Student: This site looks chemically awkward. A greasy patch (V10, F13, F38, Y44, F45, I57, I80) is ringed by acids (D9, D40, E41, E55), so a binder has to bury oil and answer negative charge at once. What are we working with?

Tutor: The target is a DUF497-containing protein from the Microgenomates group, and the binder is a 63-residue minibinder made of three helices. Both the structures and the verdicts here are computed: each mutant is judged from its predicted complex and how well that interface scores, and nothing is measured.

Student: Here are the two starting sequences.
Target: MDTPDLVSDVEGFDWDEGNKEKNWIKHGVHWKESEEIFNDEPVYFLDQKHSVDEERIRVHGTTLKGRLLAMIFTVRQQRIRVISVRDQNKKERVRYKAYINSLKDNHEKTKKT
Starting binder: NEEDVLKAIYEIFSLIEEAFRKNGISSEKVRQVLSLIFKLWKKKGYSLEEILFRLEAQYEYLQ
The first mutant carries R31→P and Q32→E, both in helix 2. R31 has no steady target contact, while Q32 lies against the target's V75. What happens?

Tutor: It ranks worse, so the start remains the running best. The predicted pose is too uncertain to read new contacts from. Proline tends to disrupt a helix, which may matter here, but the two mutations aren't separated.

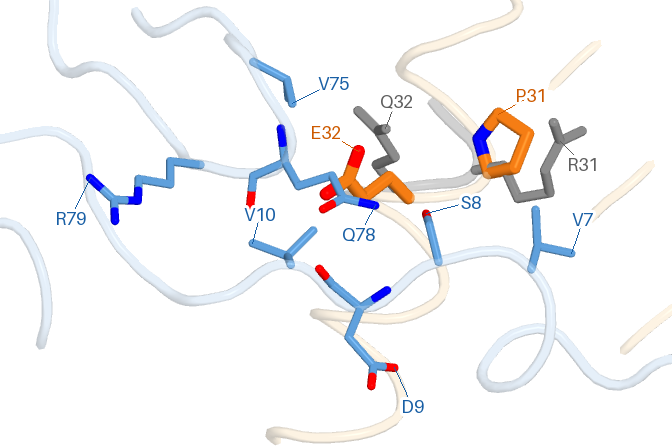
Binder mutations R31→P and Q32→E laid onto the starting pose, near the target's D9, V10, V75 and Q78, with old side chains gray, new ones orange and target residues blue. Only one of the repeated predictions is pictured each time, with dashes for its possible hydrogen bonds; the description keeps to bonds found in a majority of the models.

Student: Next, L36→Y in helix 2 and A57→V in helix 3. L36 touches only the target's V10, and A57 sits on its Y99. Does the extra bulk fit?

Tutor: The predicted effect is positive, and this mutant becomes the running best. Y36 still covers V10 and now also reaches the target's F13, F38 and I80, while V57 stays on Y99. A likely reason is that a large aromatic side chain covers more of the greasy patch than leucine does, though A57→V came along with it.

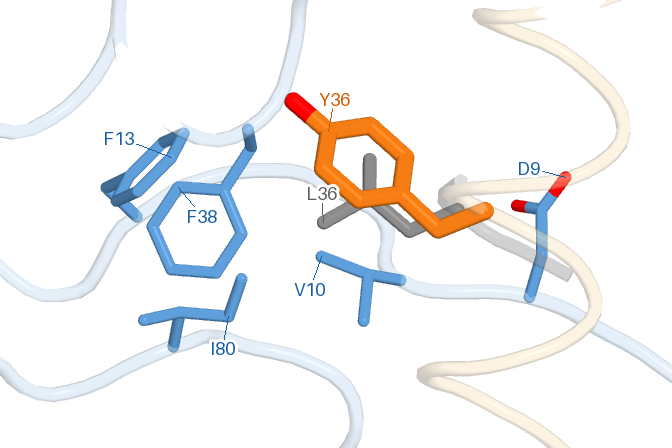
Binder mutation L36→Y beside the target's V10, F13, F38 and I80.

Student: Now Y36→M together with V33→A, one helical turn apart. Y36 has the four contacts you just listed, and V33 packs against the target's Y44 and F73. Could a flexible methionine do the same job?

Tutor: Predicted affinity is much lower, and the running best stands. M36 loses the target's F13 but keeps V10, F38 and I80. A33 still touches Y44 and F73, and its backbone hydrogen-bonds to Y44. Elsewhere, K29 gives up its salt bridge with the target's E55. Both new side chains are probably too slight to fill the space, but the shares can't be divided.

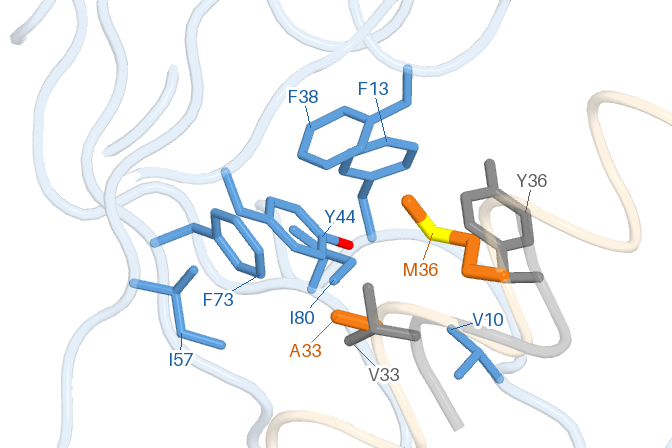
Binder mutations Y36→M and V33→A near the target's V10, F13, F38, Y44 and F73.

Student: What about keeping the ring, with Y36→F, plus R54→Q in helix 3? R54 rests on the target's E41 and L103 and forms a salt bridge with E41.

Tutor: This is predicted to be harmful, and strongly so; the running best is unchanged. F36 keeps all four of tyrosine's contacts. Q54 holds on to L103 but loses E41. Losing a positive charge opposite an acid is a plausible cause, although the missing tyrosine hydroxyl could also contribute.

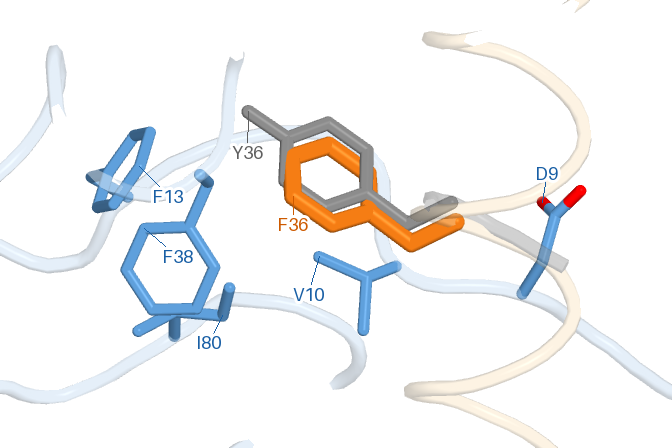
Binder mutation Y36→F beside the target's V10, F13, F38 and I80.

Student: Then F20→M in helix 1 and F38→Y in helix 2. F20 packs on the target's L46 and I57, and the binder's own F38 only grazes L6.

Tutor: Predicted binding is far weaker, so nothing is carried forward. M20 keeps L46 but loses I57, and Y38 makes only a glancing contact with the target's D2. Methionine probably covers this greasy spot less well than a phenylalanine ring, but F38→Y may share the blame.

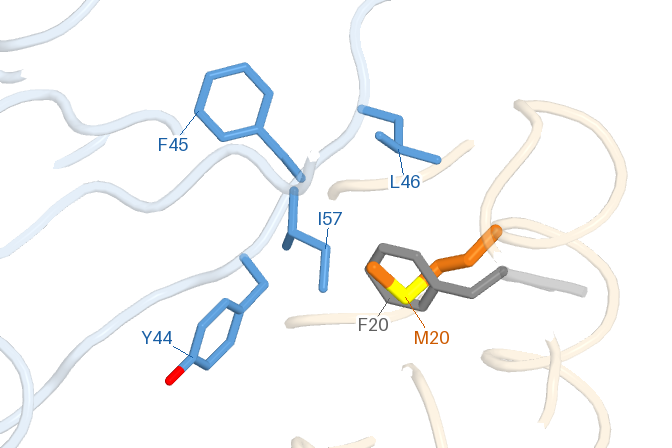
Binder mutation F20→M near the target's Y44, F45, L46 and I57.

Student: Two glutamates next: G24→E in the loop after helix 1, and R31→E. G24 lightly brushes the target's E55, and R31 again touches nothing steadily.

Tutor: The mutant ranks far worse, and the running best holds. No trustworthy pose emerges, so there are no new contacts to describe. An acid placed near E55 would be expected to repel it, and R31→E also removes a positive charge from a binder that faces an acidic rim.

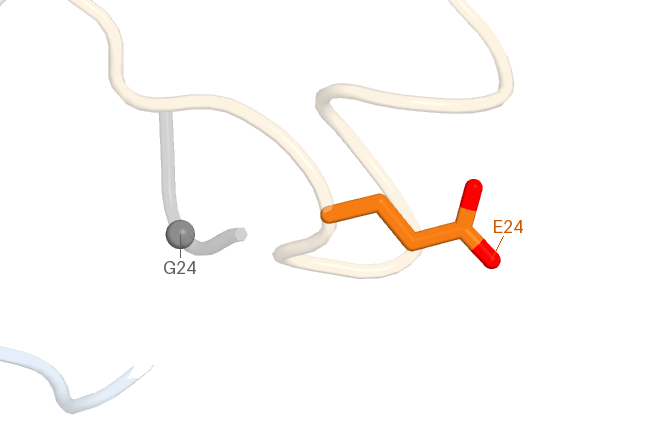
Binder mutation G24→E laid onto the running best's pose, with no target residue close enough to be drawn.

Student: Now two phenylalanines become leucines, F20→L and F53→L. F20 has the contacts we discussed, and F53, in helix 3, packs on the target's L103 and N106. Is leucine greasy enough?

Tutor: Not by this prediction: affinity comes out lower, and the running best stays. L53 keeps both of its neighbors, whereas L20 keeps L46 and loses I57. The smaller side chain at position 20 may leave part of the patch uncovered, though the pair was changed together.

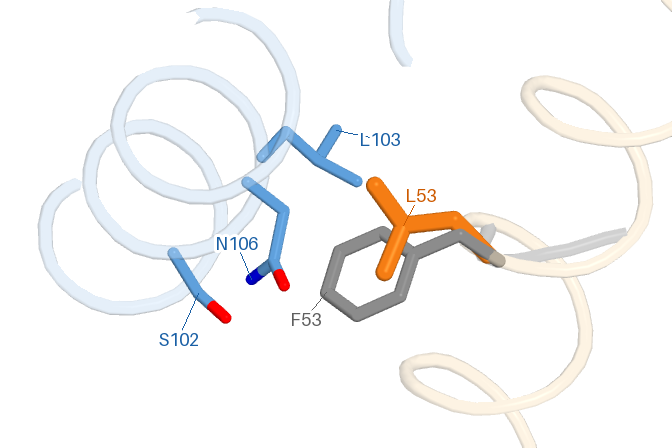
Binder mutation F53→L near the target's S102, L103 and N106.

Student: Next, K7→R in helix 1, which has no steady contact, and Y46→R in the loop before helix 3. Y46 packs on the target's E41 and hydrogen-bonds to it. Surely arginine suits an acid?

Tutor: It sounds reasonable, yet the predicted effect is strongly negative, and the running best survives. The model settles on no reliable pose. Opposite charge alone evidently doesn't guarantee a good replacement for this tyrosine, and the contacts don't explain why.

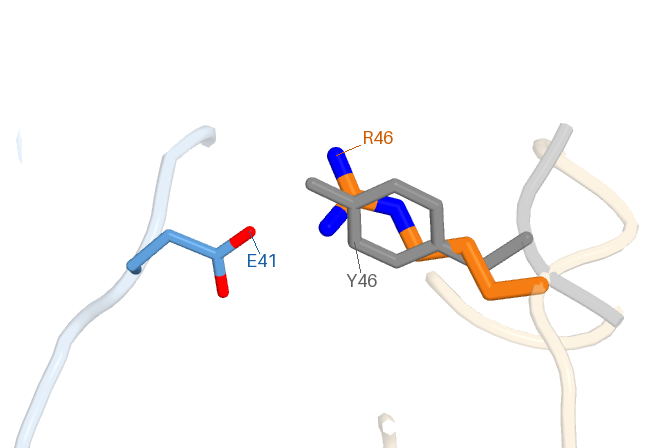
Binder mutation Y46→R laid onto the running best's pose, near the target's E41.

Student: How about S47→D, in the same loop, with F53→Y? S47 has no steady partner, and F53 still sits on the target's L103 and N106.

Tutor: This one ranks worse and is dropped. Y53 keeps both neighbors and gains a hydrogen bond to N106, while D47 touches nothing steadily. Meanwhile, the binder's Y46 no longer packs on E41, and Y61 loses V43 and F45. Those losses may outweigh the new bond, but which mutation causes them is unclear.

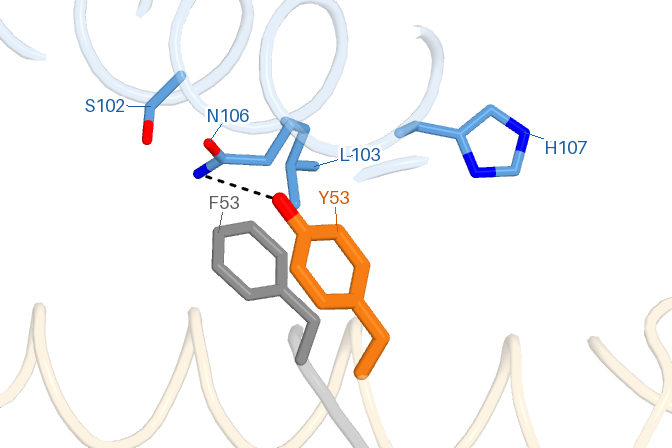
Binder mutation F53→Y near the target's L103, N106 and H107.

Student: Back to helix 2, with Q32→M and K39→R. In the running best, Q32 packs on the target's D9, and K39 forms a salt bridge with that same acid.

Tutor: Predicted binding is stronger, and this mutant is the new running best. M32 stays on D9 and adds Q78. R39 keeps the salt bridge and also hydrogen-bonds to the backbone of the target's V10. Arginine keeps the positive charge and can form more hydrogen bonds than lysine, which probably helps, but Q32→M may contribute too.

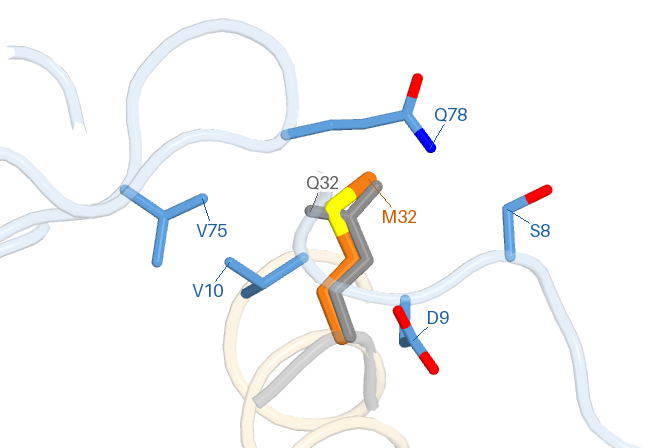
Binder mutation Q32→M near the target's S8, D9, V75 and Q78.

Student: Now F20→I with R31→K. F20 currently covers the target's F45, L46 and I57; R31 is still without a partner.

Tutor: The mutant ranks worse, so it isn't kept. I20 has no steady contact left, and K31 finds none either. Isoleucine is smaller than phenylalanine and probably can't cover the same patch.

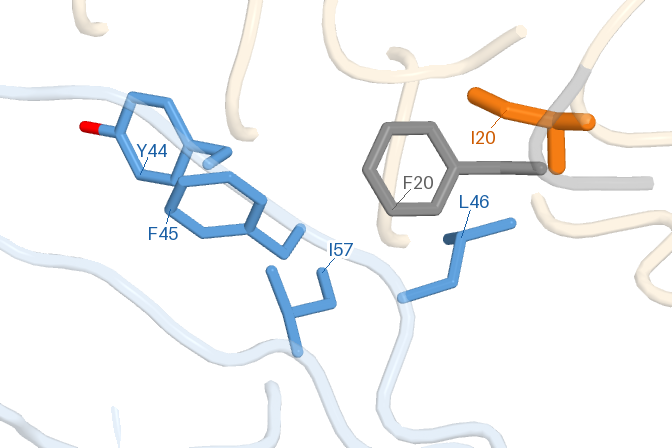
Binder mutation F20→I, from the mutant with R31→K, near the target's F45, L46 and I57.

Student: And F20→I again, this time with S35→D? S35, in helix 2, packs on the target's D9.

Tutor: That is predicted to be very harmful, and the running best is untouched. The pose is too uncertain to interpret. Putting an aspartate against D9 brings like charges together, which may add to whatever F20→I costs.

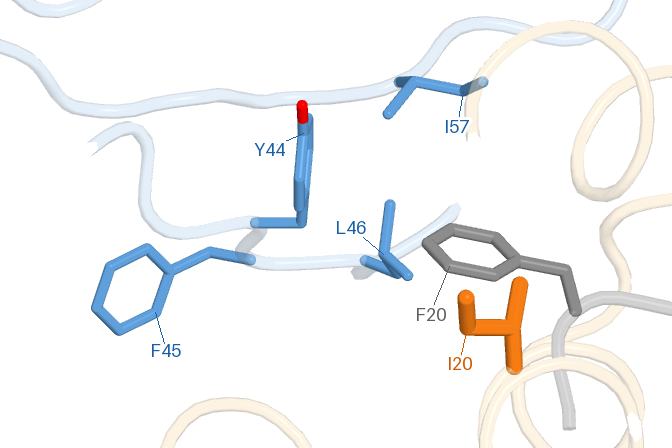
Binder mutation F20→I, from the mutant with S35→D, near the target's F45, L46 and I57.

Student: Next come I37→V and R39→Y, both in helix 2. I37 packs on the target's F38, P42 and Y44. R39 has its salt bridge with D9 and its bond to the backbone of V10.

Tutor: Predicted affinity falls a long way, and the running best remains. Again, no dependable pose appears. Tyrosine lacks the positive charge that answers D9, a likely problem, while the effect of I37→V can't be isolated.

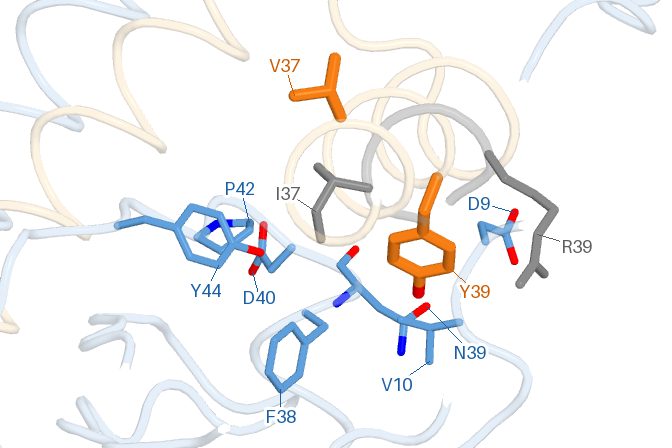
Binder mutations I37→V and R39→Y laid onto the running best's pose, near the target's D9, V10, F38, P42 and Y44.

Student: Position 37 again, now I37→Q, with Y61→V in helix 3. Y61 touches the target's V43, F45, R95 and Y99, and hydrogen-bonds to the backbone of Y99. That looks like a lot to give up.

Tutor: It does, yet the mutant ranks better and becomes the running best. Q37 hydrogen-bonds to the target's Y44 and to the backbone of F38, and still packs on P42. V61 keeps V43 and F45 but lets go of R95 and Y99. The polar glutamine's new hydrogen bonds may more than repay the lost contacts, though the two mutations were not tested apart.

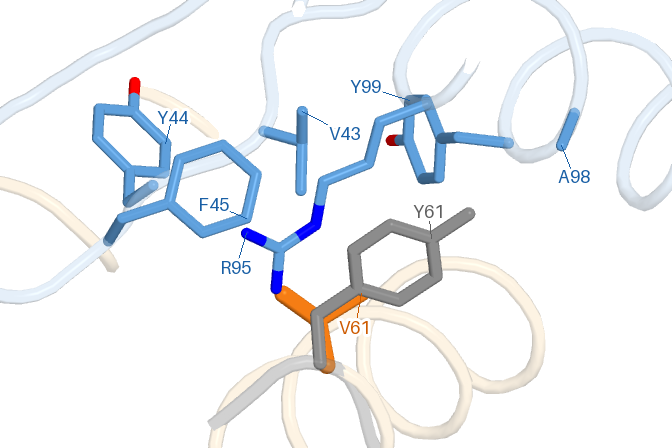
Binder mutation Y61→V near the target's V43, F45, R95 and Y99.

Student: Now helix 1, with Y10→G and A19→I. Y10 packs on the target's T3, P4 and L6, and A19 just grazes L46.

Tutor: The pair is predicted to be harmless: it ranks about level, so the running best is kept. G10 has no steady contact, and I19 still only grazes L46. Elsewhere, K29 gains a bond to the backbone of the target's V75, and M32 gains S8. Those gains may offset the loss of tyrosine, but the contacts don't settle it.

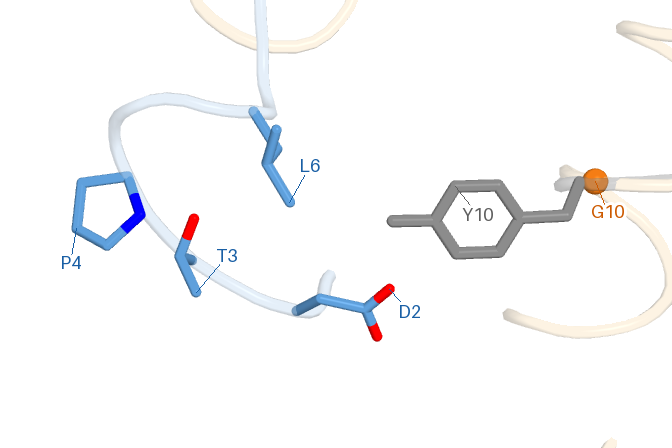
Binder mutation Y10→G near the target's T3, P4 and L6.

Student: Next, F38→L and V61→F. The binder's F38 has no steady contact now, and V61 packs on the target's V43 and F45. Would a bigger side chain at 61 win back ground?

Tutor: It does recover the target's R95 and Y99 while keeping V43 and F45, but the mutant still ranks worse and is set aside. L38 only skims T3 and P4. Meanwhile F20 loses F45 and I57, and W41 loses its bond to the backbone of D40. Local gains may be paid for elsewhere.

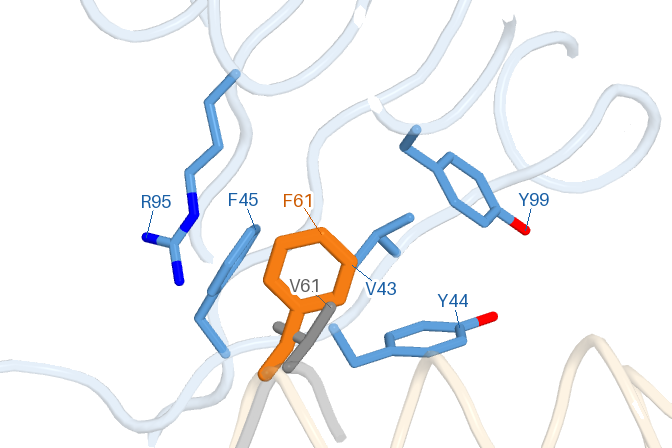
Binder mutation V61→F near the target's V43, F45, R95 and Y99.

Student: And A19→I again, with L62→Y near the end of helix 3? L62 lightly touches the target's Y44, F45 and L46.

Tutor: The predicted effect is negative, and the running best stays. Y62 forms a hydrogen bond to the backbone of Y44, I19 still grazes L46, and V61 loses V43. Trading a greasy leucine for a more polar tyrosine may not suit this spot, but the evidence is indirect.

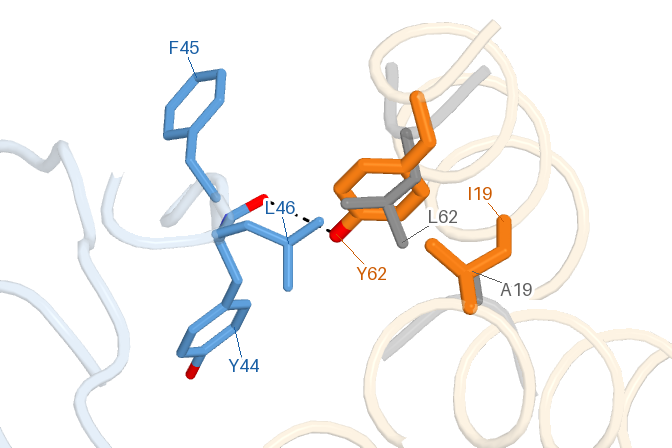
Binder mutations L62→Y and A19→I near the target's Y44, F45 and L46.

Student: So which design comes out on top?

Tutor: The mutant that brought in I37→Q and Y61→V, which also carries L36→Y, A57→V, Q32→M and K39→R. It ranks far better than the start, with a confidently predicted interface. Whether it really binds is unknown.
Final binder: NEEDVLKAIYEIFSLIEEAFRKNGISSEKVRMVLSYQFRLWKKKGYSLEEILFRLEVQYEVLQ

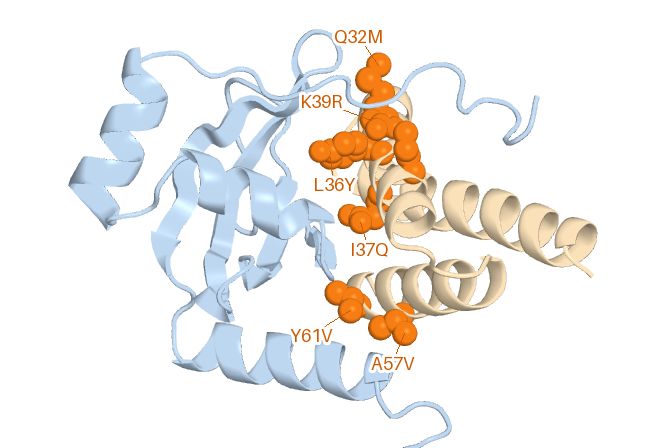
The whole final complex, with the target pale blue, the binder pale orange, and the side chains that differ from the start shown as orange spheres.

Student: What does this target want from a binder, then?

Tutor: The predictions favor large aromatics over the greasy patch. At position 20, phenylalanine outranks methionine, leucine and isoleucine; at 36, tyrosine outranks leucine, methionine and phenylalanine. F53 also outranks leucine and tyrosine. All of those swaps had companions, so each lesson is a tendency.

Around the rim, they favor positive charge: R39 facing D9, R54 facing E41, K29 facing E55 and K44 facing D40, the last two never mutated. Y46 also appears to serve E41 better than arginine does.

Size isn't everything. Glutamine at 37 and valine at 61 do well together, and refilling 61 with phenylalanine doesn't help. Position 10 seems tolerant.

As for what to avoid, every mutant with an added acid, at 24, 31, 32, 35 or 47, ranks worse, as does the one with proline at 31. Each had a partner mutation, but near so many target acids, extra negative charge looks like a poor bet.